# Designing a minibinder against GspG

The target is the type II secretion system protein GspG C-terminal domain-containing protein from a Paracoccaceae bacterium.

Target sequence: MWMFVPLSFATLFIMQLVPDLEREDDENYKSRVVANVLVGIQKEAVAYGEKNRNFAGPLTKNEIHHKTPLNWHSEIVQGKEGRHVLTWLDDLKYDQITNGNFMGLHELRNYTRRPDSFWGKYSVMGADSIRIGKTVVPQPKQMIDENIFILGEKL

Starting binder: LKLFGEDGNMDISFDDFVKFVKELAPNTKVDDEKLLRELYDKVEKKKDLFGDANFYENFVYDEAFDFLLKNYPDFDPKDFLQ

All structures and binding outcomes here are computer predictions rather than measurements.

## Helix 3 and its surroundings

What does Glu63Asp/Phe65Met do in the binder's helix 3?

Result: Predicted affinity falls. Phe65 lies against target Ser123, Met125 and Arg131, whereas methionine keeps only Ser123. Asp63 also gives up a faint contact with target Tyr94. Losing the broad ring is a plausible cause, though the two substitutions are not separated.

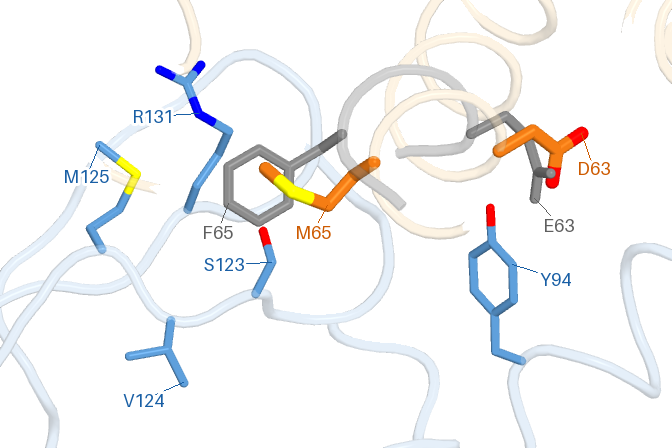
Glu63Asp/Phe65Met near target Tyr94, Ser123, Met125 and Arg131, with old side chains gray, new ones orange and target residues blue. These views use one predicted model apiece and draw its polar contacts as dashes; a bond that most other predictions lack is treated as absent in the text.

How does Phe59Met fare, in the same helix?

Result: It is predicted to impair binding. Phe59 rests on target Thr98 and Trp119, which methionine only grazes. A flexible chain probably covers this surface less well than a flat ring.

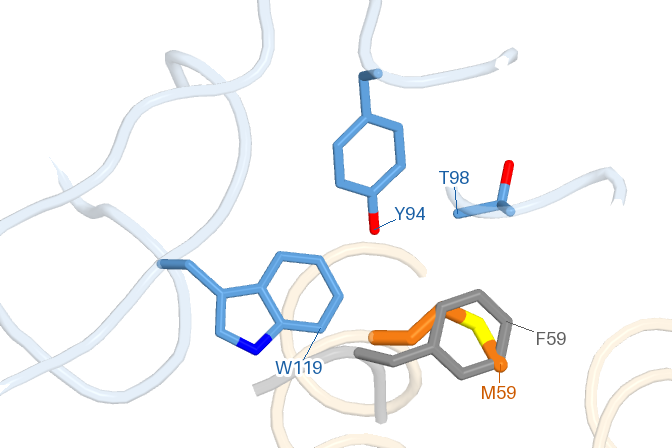
Phe59Met beside target Tyr94, Thr98 and Trp119.

What about Asn58Asp/Leu69Lys, both in helix 3?

Result: Predicted affinity rises, and this design becomes the incumbent. Asp58 keeps asparagine's hydrogen bond to the backbone of target Trp119. It adds contact with target Phe118, plus a backbone hydrogen bond and a salt bridge to target Lys134, while binder Glu57 loses its own bridge to that lysine. Lys69 brushes target Ser123 and Glu146, where leucine had no lasting contact. The aspartate's richer network may explain the gain, but neither change is tested alone.

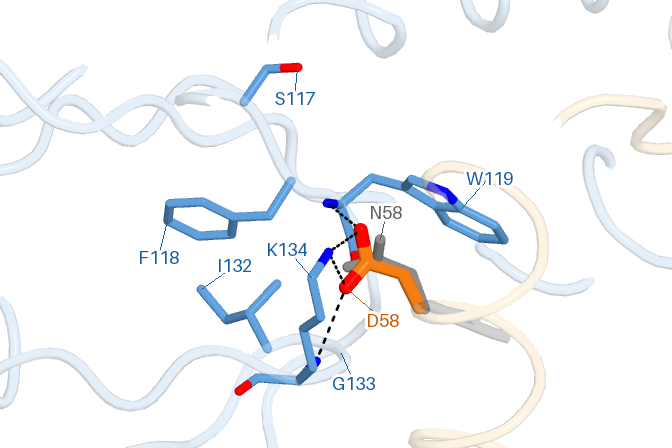
Asn58Asp among target Phe118, Trp119, Gly133 and Lys134.

## The binder's body and helices 3 and 4

What follows from Glu23Lys/Ala53Pro, in helix 1 and at the start of helix 3?

Result: The pair is predicted to improve binding and is carried forward. Neither position holds a contact with the target, before or after. Proline may steady the start of the helix, but the contacts do not explain the gain.

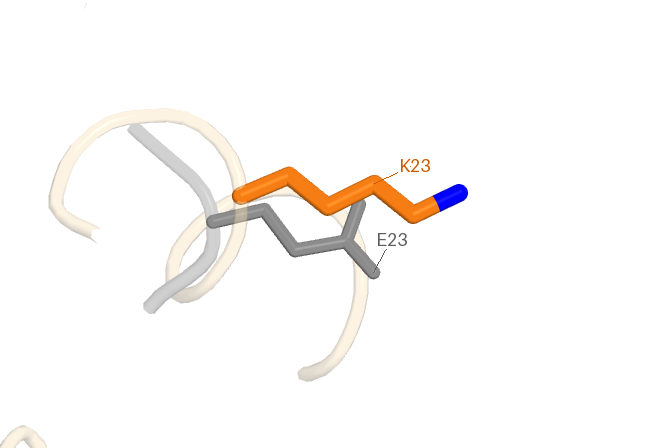
Glu23Lys, with no target residue close enough to draw.

How does the incumbent respond to Phe59Tyr/Lys78Leu, in helices 3 and 4?

Result: Predicted affinity falls sharply, and no reliable bound arrangement emerges. In the incumbent, Phe59 covers target Thr98 and Trp119, and Lys78 leans on target Met125. This design adds a hydroxyl at one site and removes a charge at the other, and by itself cannot tell us which matters.

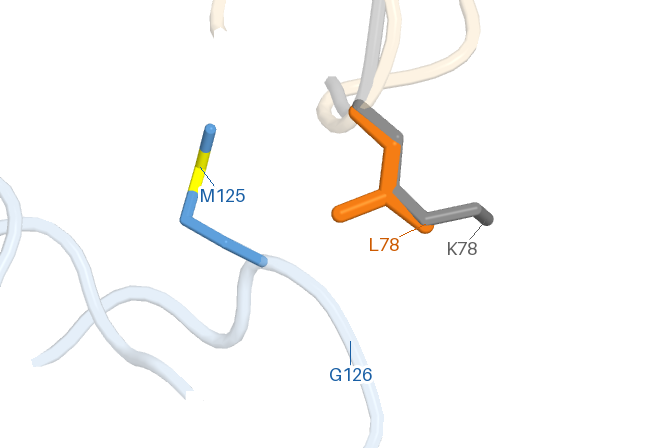
Lys78Leu laid onto the incumbent's pose, near target Met125 and Gly126.

What is the effect of Glu6Asp/Thr28Ser, in the binder's loops?

Result: Predicted affinity holds about level, so the incumbent stays. Both substitutions are conservative, and neither site engages the target in either form.

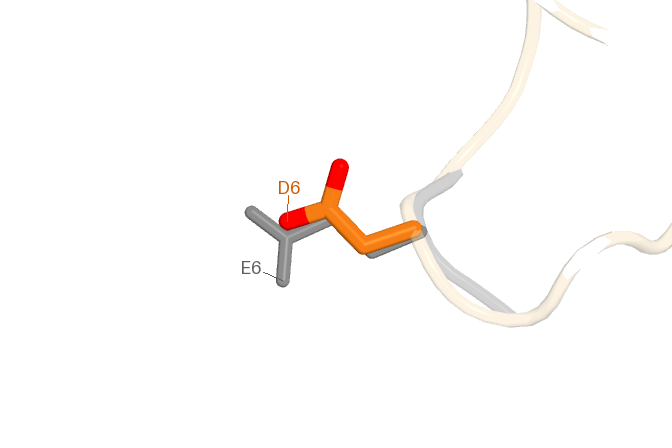
Glu6Asp, with no target residue in drawing range.

Where does Tyr61Leu/Lys78Gln, in helices 3 and 4, take the design?

Result: It is predicted to impair binding severely, leaving the binder's placement uncertain. Tyr61 had lain across target Gly133 and Lys134, and Lys78 against target Met125. Glycine leaves backbone exposed, which a flat ring can cover well, but the loss could come from either substitution.

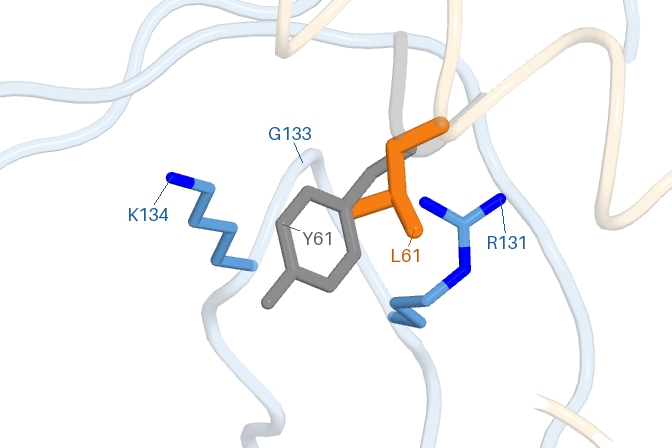
Tyr61Leu near target Arg131, Gly133 and Lys134.

## The flanks: helices 2 and 4

What happens with Phe50Leu/Leu81Ile, one in each flanking helix?

Result: Predicted binding is essentially unchanged, and the pair is not kept. Leu50 lets go of target Thr98 and Trp119 and only skims Arg109, while Ile81 preserves leucine's contacts with target Met125 and Val136. The ring at 50 seems dispensable, perhaps because binder Phe59 covers the same two residues.

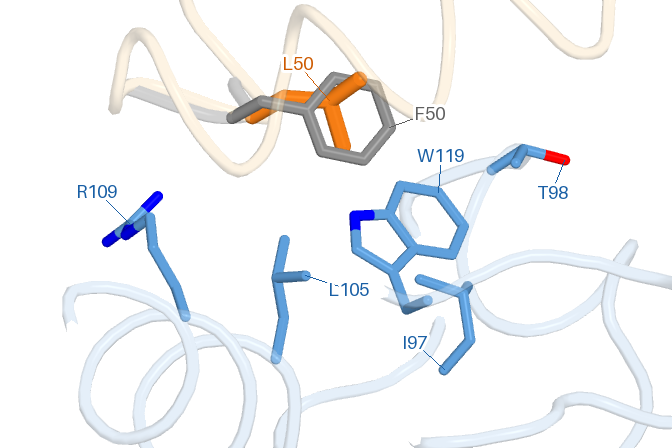
Phe50Leu near target Thr98, Arg109 and Trp119.

And Pro77Leu/Leu81Lys, both in helix 4?

Result: Predicted affinity drops. Leu77 touches target Met125 as proline did, but Lys81 abandons target Met125 and Val136. New contacts from binder Gln82 to target Lys134 and Thr135 do not make up for the changes. Since isoleucine was tolerated at 81, a charge on this greasy patch is the likelier culprit.

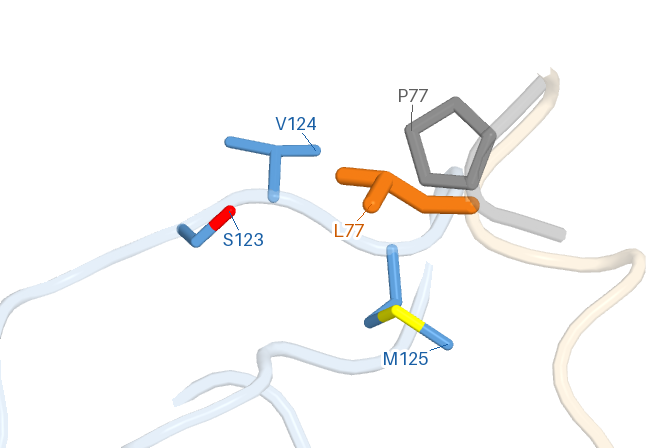
Pro77Leu beside target Ser123, Val124 and Met125.

What comes of Leu49Ile/Glu57Asp, in helices 2 and 3?

Result: Predicted affinity scarcely moves, and the incumbent stands. Ile49 loses target Leu105 but retains target Gly100 and the backbone hydrogen bond to target Arg109. The shorter Asp57 hardly reaches target Lys134, which glutamate had rested against. These contacts appear to have some slack.

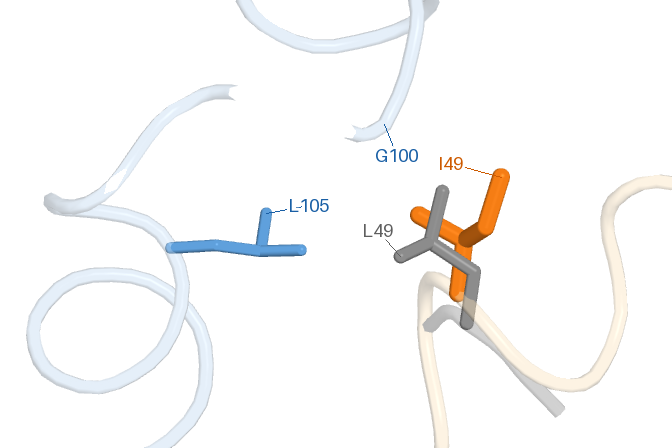
Leu49Ile next to target Gly100 and Leu105.

What does Lys78Leu do on its own?

Result: Predicted affinity falls steeply, with no dependable model of the complex. This substitution is therefore enough to account for the outcome of Phe59Tyr/Lys78Leu, leaving Tyr59 unjudged. Leucine might seem a natural partner for target Met125, and lysine's modest contact there does not explain so large a loss.

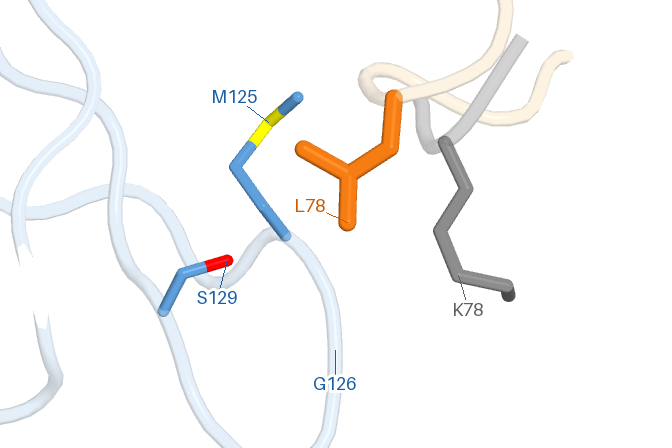
Lys78Leu laid onto the incumbent's pose, near target Met125, Gly126 and Ser129.

How does Lys46Gln play out in helix 2?

Result: The substitution is predicted to impair binding. Glutamine keeps lysine's hydrogen bond to the backbone of target Thr98, though a neutral amide may be a weaker partner than a charged amine. Far away, binder Lys78 and Phe80 lose target Met125 and Val136 respectively, so a small shift in pose may also contribute.

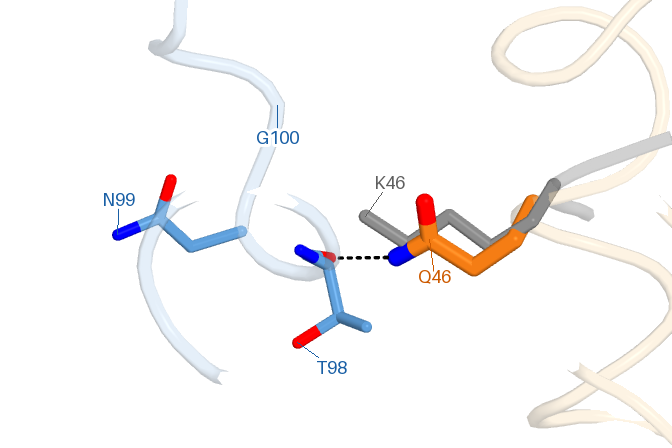
Lys46Gln near target Thr98, Asn99 and Gly100.

## Along helix 3 and into helix 4

What about Asp52Leu/Asp66Pro, in the loop before helix 3 and in the helix itself?

Result: Predicted affinity plunges, and the binder has no trustworthy position on the target. Asp52 had touched target Arg109 and formed a salt bridge with target Arg113, while Asp66 paired with target Lys121. Neither replacement can pair with a charge, and proline within a helix may also distort it. The blame cannot be divided.

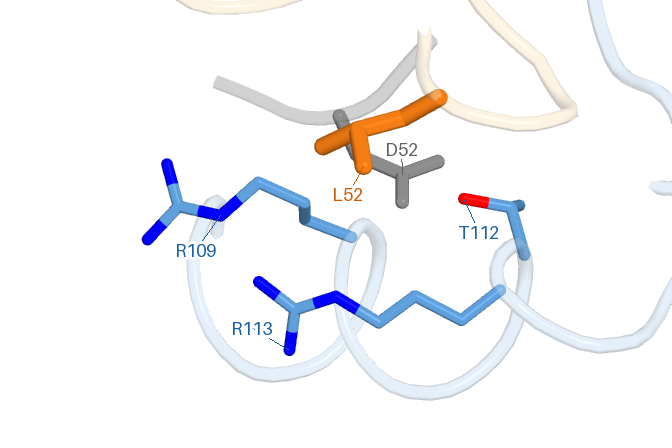
Asp52Leu laid onto the incumbent's pose, near target Arg109, Thr112 and Arg113.

How does Glu57Lys/Phe65Tyr fare in helix 3?

Result: Predicted affinity declines. Tyr65 keeps phenylalanine's contact with target Arg131, and adds target Ser123 and a hydrogen bond to the backbone of target Val124. Lys57 still touches target Lys134, but now sets like charges together. That repulsion may outweigh the new bond, although tyrosine could carry a cost of its own.

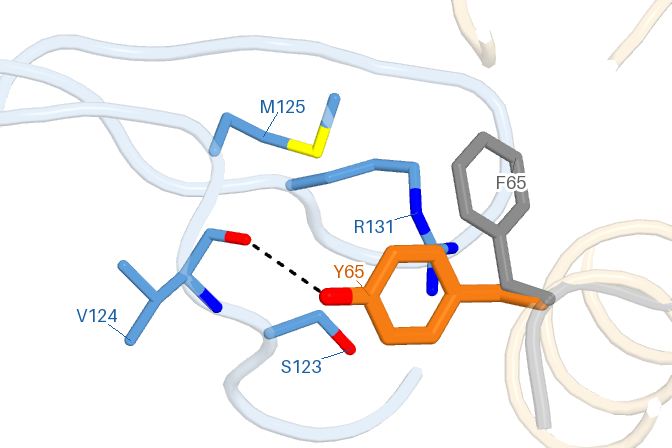
Phe65Tyr among target Ser123, Val124, Met125 and Arg131.

What does Lys69Phe do further along that helix?

Result: It is predicted to improve binding and becomes the incumbent. Lys69, which by now donates a hydrogen bond to target Ser123, gives way to a ring that only brushes target Ser123 and Val124. Binder Asp62 also takes over from Glu63 in bonding to target Tyr94, but that swap occurs with Leu49Ile/Glu57Asp too, without benefit. The contacts offer no clear explanation.

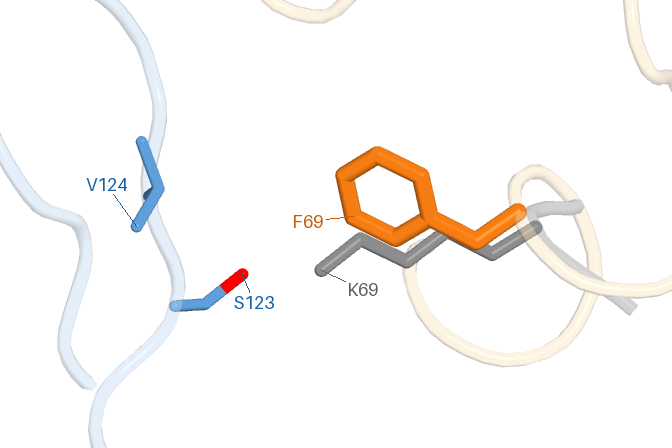
Lys69Phe beside target Ser123 and Val124.

What is the effect of Lys78Glu in helix 4?

Result: Predicted affinity falls a long way, and no credible bound pose is found. In this incumbent, Lys78 lies against target Gly126. Designs with leucine, glutamine or glutamate here all suffer badly, though glutamine is never tested alone. Positive charge may be what matters, even with no salt bridge in evidence.

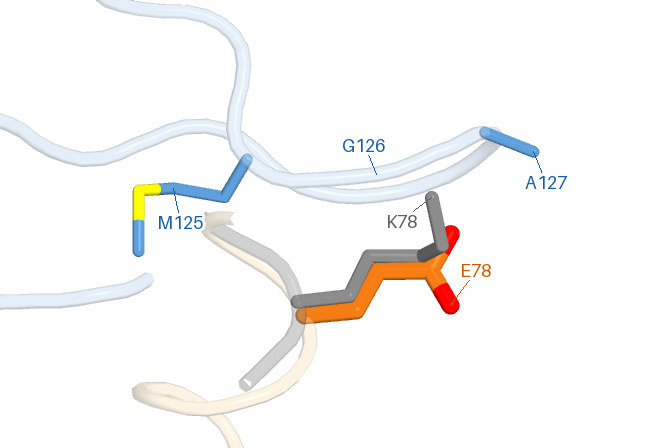
Lys78Glu laid onto the incumbent's pose, near target Met125, Gly126 and Ala127.

## What the target wants

The best design carries Glu23Lys/Ala53Pro/Asn58Asp/Leu69Phe. It is predicted to bind far better than the starting binder, and its interface is modelled with confidence.

Final binder: LKLFGEDGNMDISFDDFVKFVKKLAPNTKVDDEKLLRELYDKVEKKKDLFGDPNFYEDFVYDEAFDFLFKNYPDFDPKDFLQ

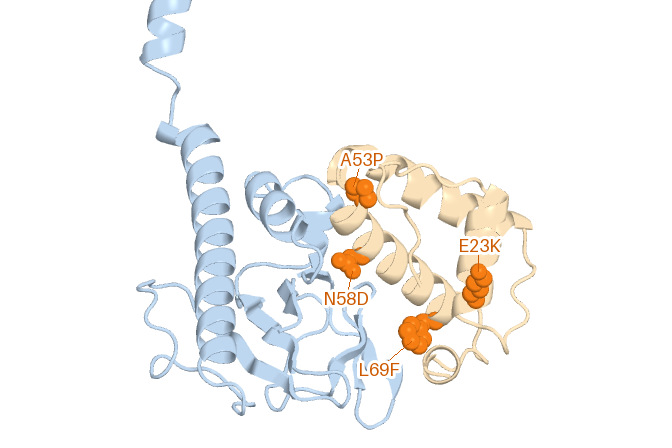
The final complex, with the target pale blue, the binder pale orange and side chains that differ from the start as orange spheres.

The predictions favor a helix 3 that mixes aromatic rings with acids. Binder Phe59 and the unvaried Phe55 cover target Trp119. Tyr61 lies over target Gly133 and Lys134, and Phe65 over target Met125 and Arg131, though both are varied only in pairs. Binder Asp52, Asp58, Asp62 and Asp66 meet target Arg113, Lys134, Arg131 and Lys121 respectively, while binder Asn54 forms hydrogen bonds to the target's backbone.

Around that core, the predictions favor lysine at binder positions 46 and especially 78, phenylalanine over lysine at 69, and an aliphatic side chain at 81 against target Met125 and Val136. Positions 49 and 50 seem to accept other hydrophobic residues.

The clearest things to avoid are replacing Lys78 and putting methionine at 59. Paired substitutions also caution against lysine at 57 or 81, removing the rings at 61 and 65, and giving up the acids at 52 and 66.